Mutating a nanobody against bacterial holo-[acyl-carrier-protein] synthase

Target synthase: MVQEYKRDDSIIGVGTDIIEIDRVKLAVERSGSRFLERVYTSAEIAYCEARRDRISCYAARFAAKEAVLKAIGSGLSGCRWVEVEVSRSREGPPGVLLHGAAAALAAKRGIGSLHITLSHSREFAVAFAVATGRGANA

Starting nanobody: EVQLVESGGGLVQPGGSLRLSCAASDYIQSDYVMGWYRQAPGKGREFVAAISQDSPSTYADSVKGRFTISRDNSKNTVYLQMNSLRAEDTAVYYCAAMRYGTHIKVYWGQGTQVTVSS

Predicted starting complex, target first:
Amino acid sequence: MVQEYKRDDSIIGVGTDIIEIDRVKLAVERSGSRFLERVYTSAEIAYCEARRDRISCYAARFAAKEAVLKAIGSGLSGCRWVEVEVSRSREGPPGVLLHGAAAALAAKRGIGSLHITLSHSREFAVAFAVATGRGANA
Amino acid sequence: EVQLVESGGGLVQPGGSLRLSCAASDYIQSDYVMGWYRQAPGKGREFVAAISQDSPSTYADSVKGRFTISRDNSKNTVYLQMNSLRAEDTAVYYCAAMRYGTHIKVYWGQGTQVTVSS
């Protein structure tokens, strides 16, 4: 039945973040696992530690977490970085999994889709996030 | 998969209280957010409240202070305590289990009617 939902591609929010890779390198050097476990999920740590360019991997994911939090309309005080998980499939672009307060905020905001992209150069990592409707209330 | 069954709806006078329950047929994974939504006649489905495993509950502004969402993991059940009910709270209330990946995945209950009327 067509009536159950109106098509809703509207953008609810966008976010971007850029970070110097050296800032992440210094955080890892100074705080090690304490920094990593506060910011990243165990799945993200396992993924990045398996890569040659592990610091760039972490920096790109930090930028992605910040971009997502901006897109869903949260300040950092309301949601934790670990509640935004960058996921990888073997055959697709990176995805996002929300947990905890970030997921509850997405529910309140009517978010149904969350798309990210991330990239880095030698010195910087950047990410963009777009949150669109068609959530549970659509 | 997951099946959700709401109960506790009914007819109540303004100012009254009701408690809705949502029982899940299977264990709900920790990465799911449980929520309540409502749909009044002629309107779209709107967010009421959400609760996750380890975070404070979130509410629509229109119900904040009057409604309380809670969960009992041992019974795999989510509750919505509704106090100080008003006529505008009249709606079918739906329980939802939601997983926020790139695209939301939602499991819905059948709904339970709440009618606030003199």

The site combines a target helix (A101 to K108), neighbouring strands (G95 to L98 and G112 to L114) and the tail around A136. The binder's CDR3 hydrogen-bonds to the strands, while CDR2 and the framework cover the alanine-rich helix. All structures and binding effects here are computed estimates that await experimental confirmation. Mutations are always in the binder, and each variant is made from and compared with the running best.

1. Q: True or false: relative to the starting design, Y100N in CDR3 would favor binding. A: False; it is predicted to disfavor binding strongly. Binder Y100 lies against target L98, A103, A106, A107 and I111 and hydrogen-bonds to the backbone there. The variant cannot be placed reliably, perhaps because small, polar asparagine leaves this hydrophobic pocket unfilled.

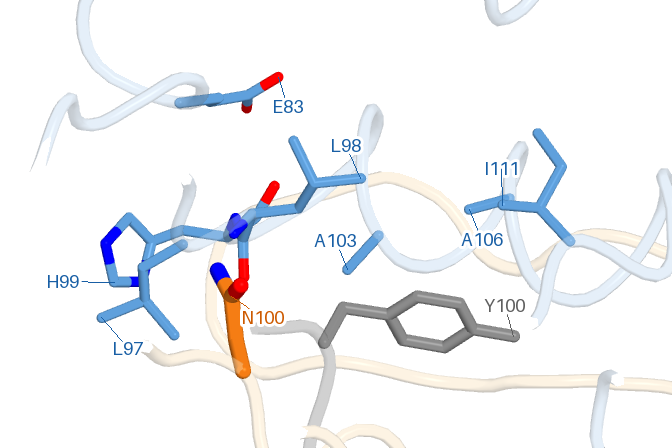
Y100N overlaid on the earlier pose near target L98, A103, A106 and I111, with the old side chain gray, the new orange and target residues blue. The close-ups each come from a single predicted structure, whose polar contacts are dashed; the text goes by what most predictions agree on, which may be fewer bonds.

2. Q: What's T102W in CDR3 likely to do to binding? A: Likely diminish it. Binder T102 pairs its backbone with target V96 and L114. Tryptophan instead rests against target P93, P94 and G95. Its bulk apparently disrupts the pairing, and new contacts with target V2 and Y5 do not compensate.

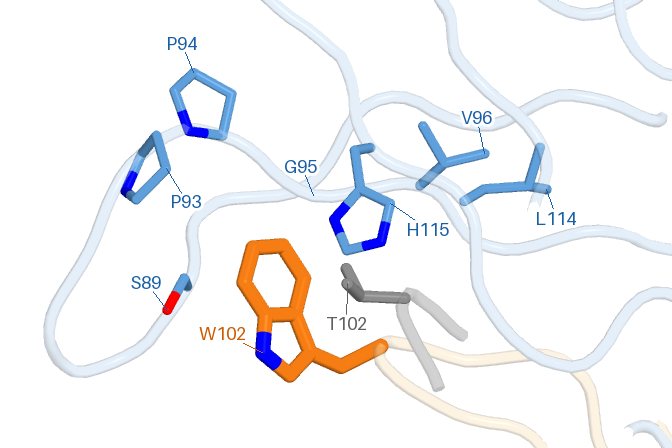
T102W among target P93, P94, G95, V96 and L114.

3. Q: What does V33F/T102V/H103N, spanning CDR1 and CDR3, do to the strength of the complex? A: It is predicted to weaken it greatly. The original residues touch target A103, pair with target V96 and L114, and hydrogen-bond to target S113, respectively. No dependable pose emerges, so the loss cannot be traced to one mutation.

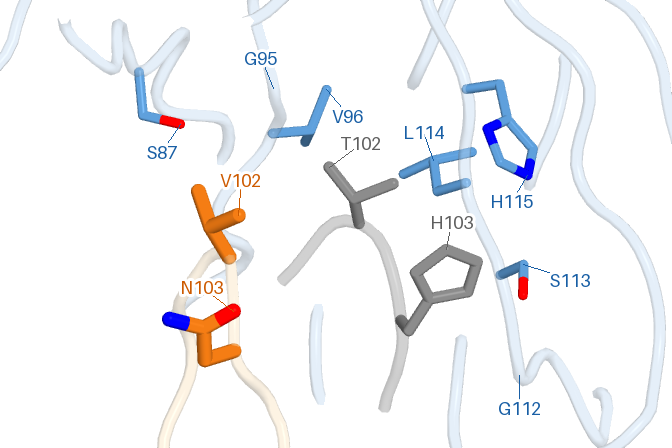
T102V/H103N overlaid on the earlier pose near target V96, S113 and L114.

4. Q: Predict the consequence of S55Y/Y59F/T102Q, in CDR2 and CDR3, for target engagement. A: Probably weaker engagement. Binder Y55 reaches target R80 and E83 but gives up serine's hydrogen bond to the target A101 backbone. Binder F59 and Q102 retain their backbone bonds, and glutamine adds a bond to target H115. These contacts do not clearly explain the decline.

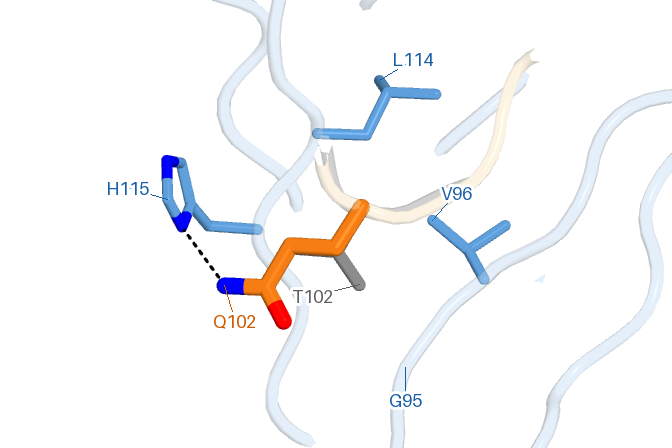
T102Q beside target G95, V96, L114 and H115.

5. Q: Does T58A/R99L/Y100I, in CDR2 and CDR3, leave binding unchanged? A: No, predicted binding goes up, and this becomes the running best. Binder A58 meets target A104 as well as K108, while binder L99, like the arginine, only grazes target L97. Binder I100 touches less than tyrosine but still meets target A106 and A107 and pairs with target L98. Binder G101 gains a backbone bond to target L114. Smaller nonpolar side chains may let the loops settle closer, though no single mutation can be credited.

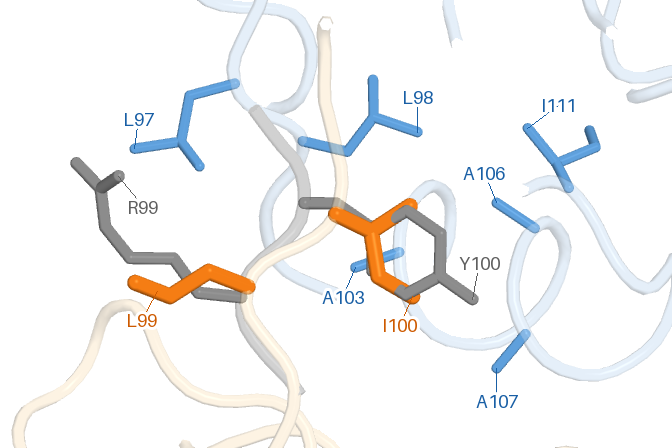
Y100I/R99L beside target L97, L98, A106 and A107.

6. Q: Comment on whether I104P in CDR3 favors or disfavors binding. A: It favors predicted binding and is carried forward. Isoleucine pairs with the target G112 backbone and touches target G135 and A136, whereas proline merely brushes target G112 and S113. The pose shifts: binder L99 now meets target L97, and binder I100 reaches target I111 and G112, although some contacts go, including binder Y37 with target N137. The gain plausibly comes from reseating the loop.

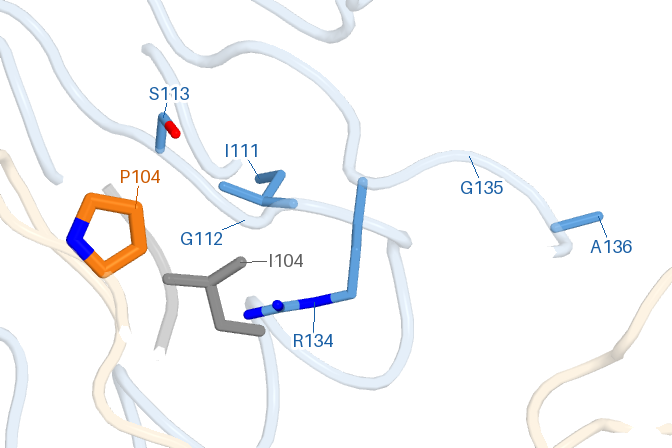
I104P near target G112, S113, G135 and A136.

7. Q: True or false: relative to the running best, S57T/G101A/P104V would favor binding. A: False; predicted binding is essentially unaffected, and the running best stays. Binder position 57 in CDR2 remains peripheral. In CDR3, alanine loses the backbone bond to target L114 while valine restores that to target G112, and binder I100 shifts toward target L98 and A103. Gains and losses may cancel.

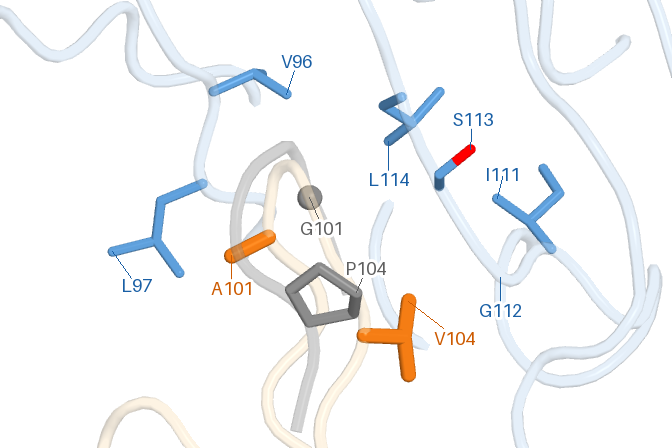
P104V/G101A near target V96, L97, G112 and L114.

8. Q: What's D54T/G101R/T102H likely to do to binding? A: Likely diminish it sharply. Binder position 54 in CDR2 still only skims target G100. Binder R101 keeps its backbone bond and touches target L97, but binder H102 loses threonine's side-chain bonds to the target V96 and L114 backbone. Binder I100 also leaves target I111 and G112, suggesting that larger neighbours unseat it.

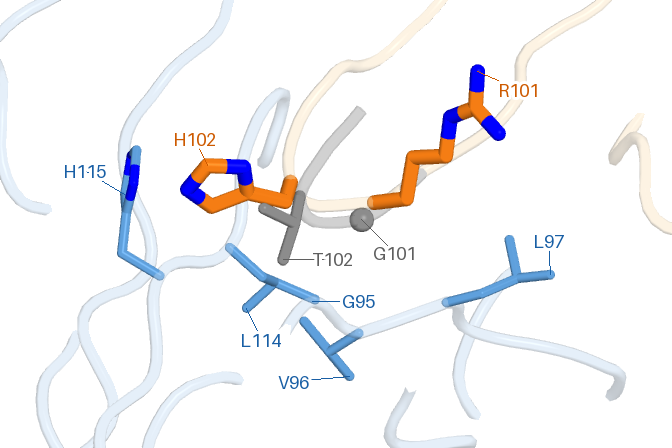
T102H/G101R beside target V96, L97, L114 and H115.

9. Q: What does Y59T/I100T/G101N do to the strength of the complex? A: It is expected to weaken it severely. The original residues bond through their backbones to target K108, L98 and L114, respectively, and the variant has no trustworthy pose. A polar residue in the hydrophobic pocket is a plausible cause, as with Y100N, but is not isolated here.

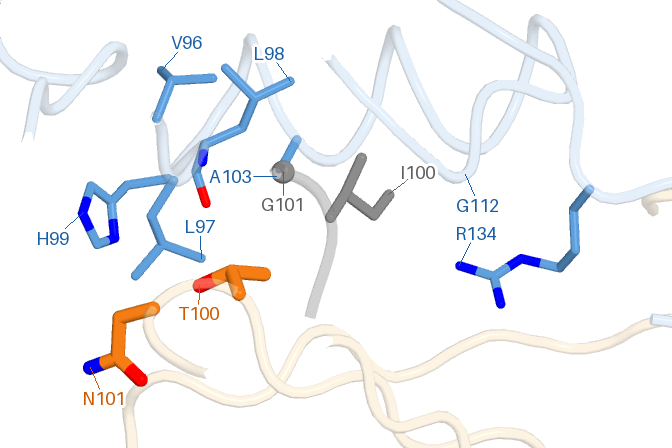
I100T/G101N overlaid on the earlier pose near target L97, L98, A103 and G112.

10. Q: Predict the consequence of D31L/D54G/H103N, one mutation in each CDR, for target engagement. A: Probably much weaker engagement. Binder D31 rests against target L97, which leucine hardly reaches. Binder positions 54 and 103 make little contact before or after, and binder S52 gains a bond to the target G100 backbone. Such modest changes leave the large drop unexplained.

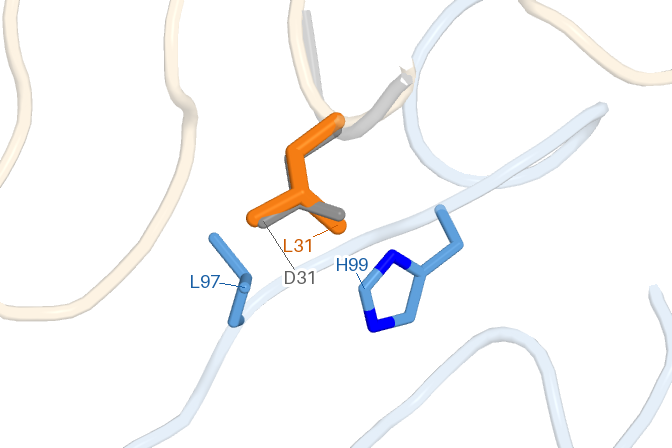
D31L near target L97 and H99.

11. Q: Does S57A in CDR2 leave binding unchanged? A: Yes, predicted binding is about the same, and the mutation is not kept. Serine only grazes target A104 and alanine makes no lasting contact, so the hydroxyl seems dispensable.

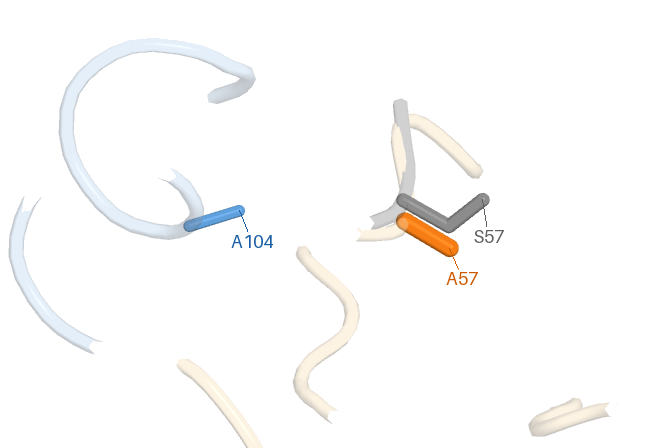
S57A near target A104.

12. Q: Comment on whether V106A in CDR3 favors or disfavors binding. A: It is predicted to do neither, and valine stays. Shortening the side chain removes its contact with target R134, suggesting that this touch on the tail contributes little.

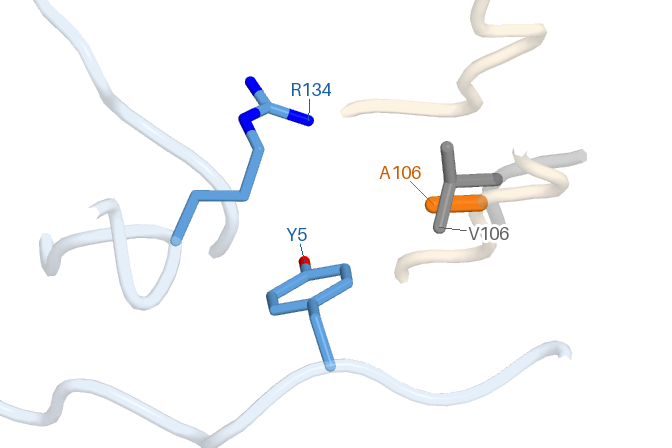
V106A near target Y5 and R134.

13. Q: True or false: relative to the running best, V33L/G101S/T102D would favor binding. A: False; it is predicted to disfavor binding heavily. Binder V33 sits against target A103, and binder G101 and T102 bond to the target strands. The variant finds no convincing pose. Aspartate cannot donate a hydrogen bond as threonine's hydroxyl does, though crowding from the other mutations could also matter.

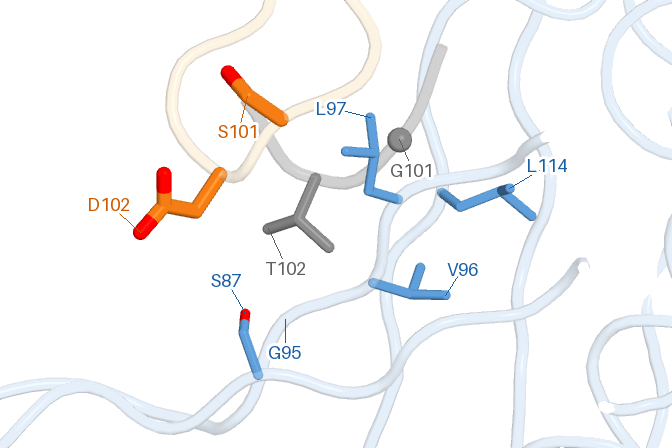
T102D/G101S overlaid on the earlier pose near target G95, V96, L97 and L114.

14. Q: What's V33F/S52Y/Y59E, in CDR1 and CDR2, likely to do to binding? A: Likely diminish it greatly. The small binder residues V33 and S52 fit against target A103 and G100, and the binder Y59 backbone bonds to target K108. Aromatic rings may lack room so near the helix, but without a reliable pose this remains conjecture.

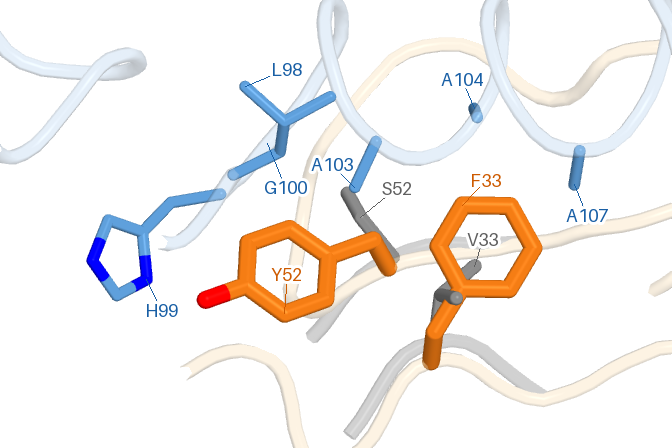
V33F/S52Y overlaid on the earlier pose near target G100, A103, A104 and A107.

15. Q: What does D54Y/I100F/G101H do to the strength of the complex? A: It weakens the modelled complex markedly. Binder Y54 finds no stable partner. Binder F100 gains target L98, A103 and R134 but loses target I111 and G112, while binder H101 trades the backbone bond to target L114 for contact with target L97. Extra side-chain contact apparently cannot make up for the altered fit of the loop.

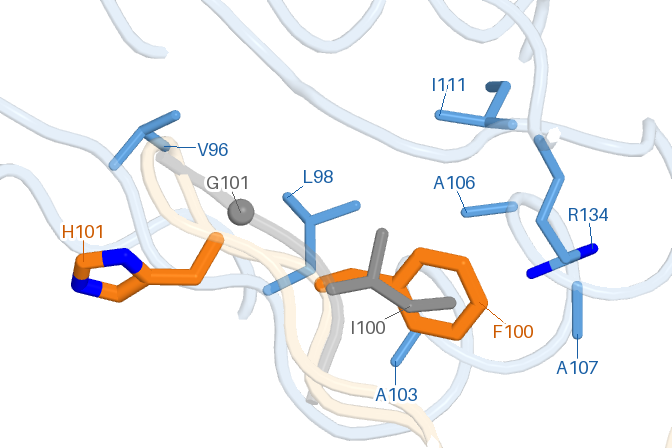
I100F/G101H among target L98, A103, A106, A107 and R134.

16. Q: Predict the consequence of I100L/K105D/V106D, all in CDR3, for target engagement. A: Probably weaker engagement. Leucine contacts target L98 and A103 in place of I111 and G112. Binder D105 loses lysine's faint contact with target R134, while binder D106 replaces valine's contact there with a salt bridge. That bridge may not repay the cost of shedding water, but the mutations' effects cannot be separated.

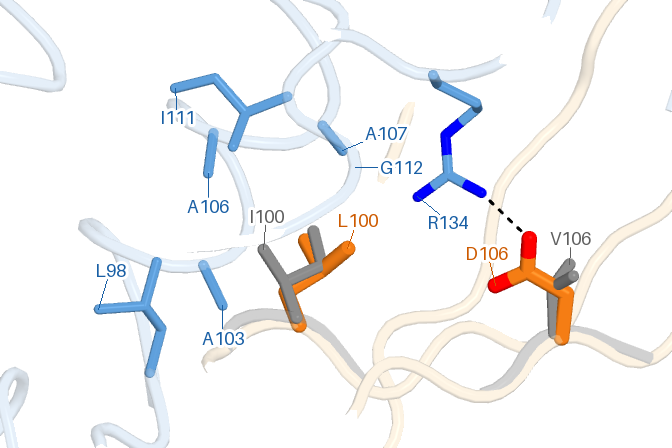
I100L/V106D near target L98, A103, I111 and R134.

17. Q: Does L99V/I100H/G101T in CDR3 leave binding unchanged? A: No, predicted binding goes far down. This binder stretch covers target L97, fills the hydrophobic pocket and pairs with target L98 and L114. The variant cannot be positioned with confidence; polar histidine and a branched residue replacing glycine may both interfere.

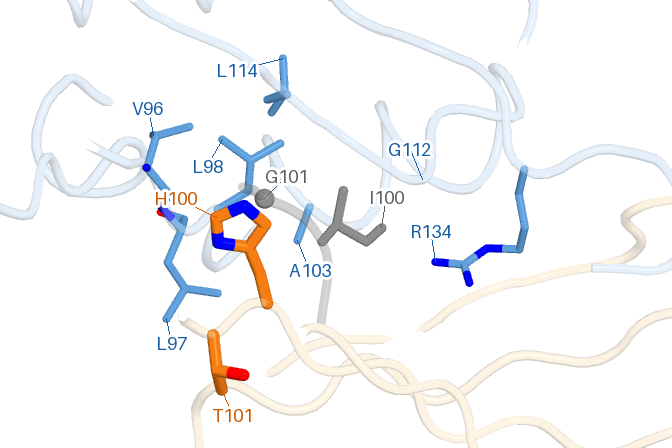
I100H/G101T overlaid on the earlier pose near target L97, L98, G112 and L114.

The best design overall carries T58A/R99L/Y100I/I104P and is predicted to bind far better than the start: EVQLVESGGGLVQPGGSLRLSCAASDYIQSDYVMGWYRQAPGKGREFVAAISQDSPSAYADSVKGRFTISRDNSKNTVYLQMNSLRAEDTAVYYCAAMLIGTHPKVYWGQGTQVTVSS

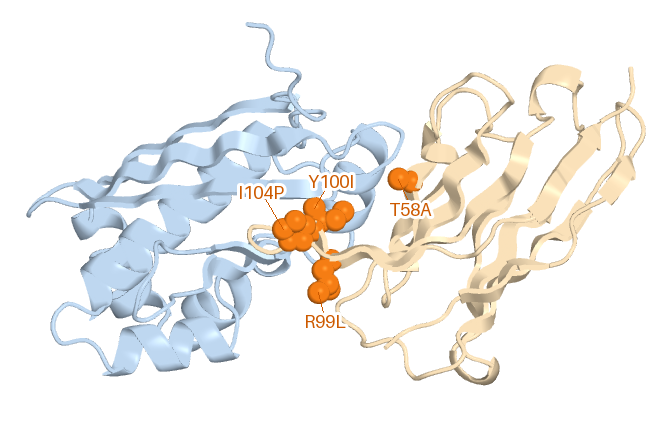
The final complex, with the target pale blue, the binder pale orange and side chains that differ from the start as orange spheres.

The predictions favor a CDR3 whose positions 100 to 102 pair with the backbone of target L98, L114 and V96. Binder position 100 suits a hydrophobic residue, isoleucine in the best design, against target A106, A107 and I111. Binder position 101 appears to need glycine or perhaps alanine, and 102 suits threonine, whose hydroxyl also bonds to the strands. Proline is favored over isoleucine at binder position 104, in a pose that brings binder L99 onto target L97.

Along the helix, the favored binder has compact V33, S52 and A58, while its F47, Y59 backbone and D61 hold target K108, although F47 and D61 are never varied. Binder positions 57 and 106 tolerate alanine. The predictions argue directly against asparagine at binder position 100 and tryptophan at 102. Less certainly, since the mutations come in groups, they disfavor other polar residues at 100, larger residues at 33 and 101, and other replacements for T102.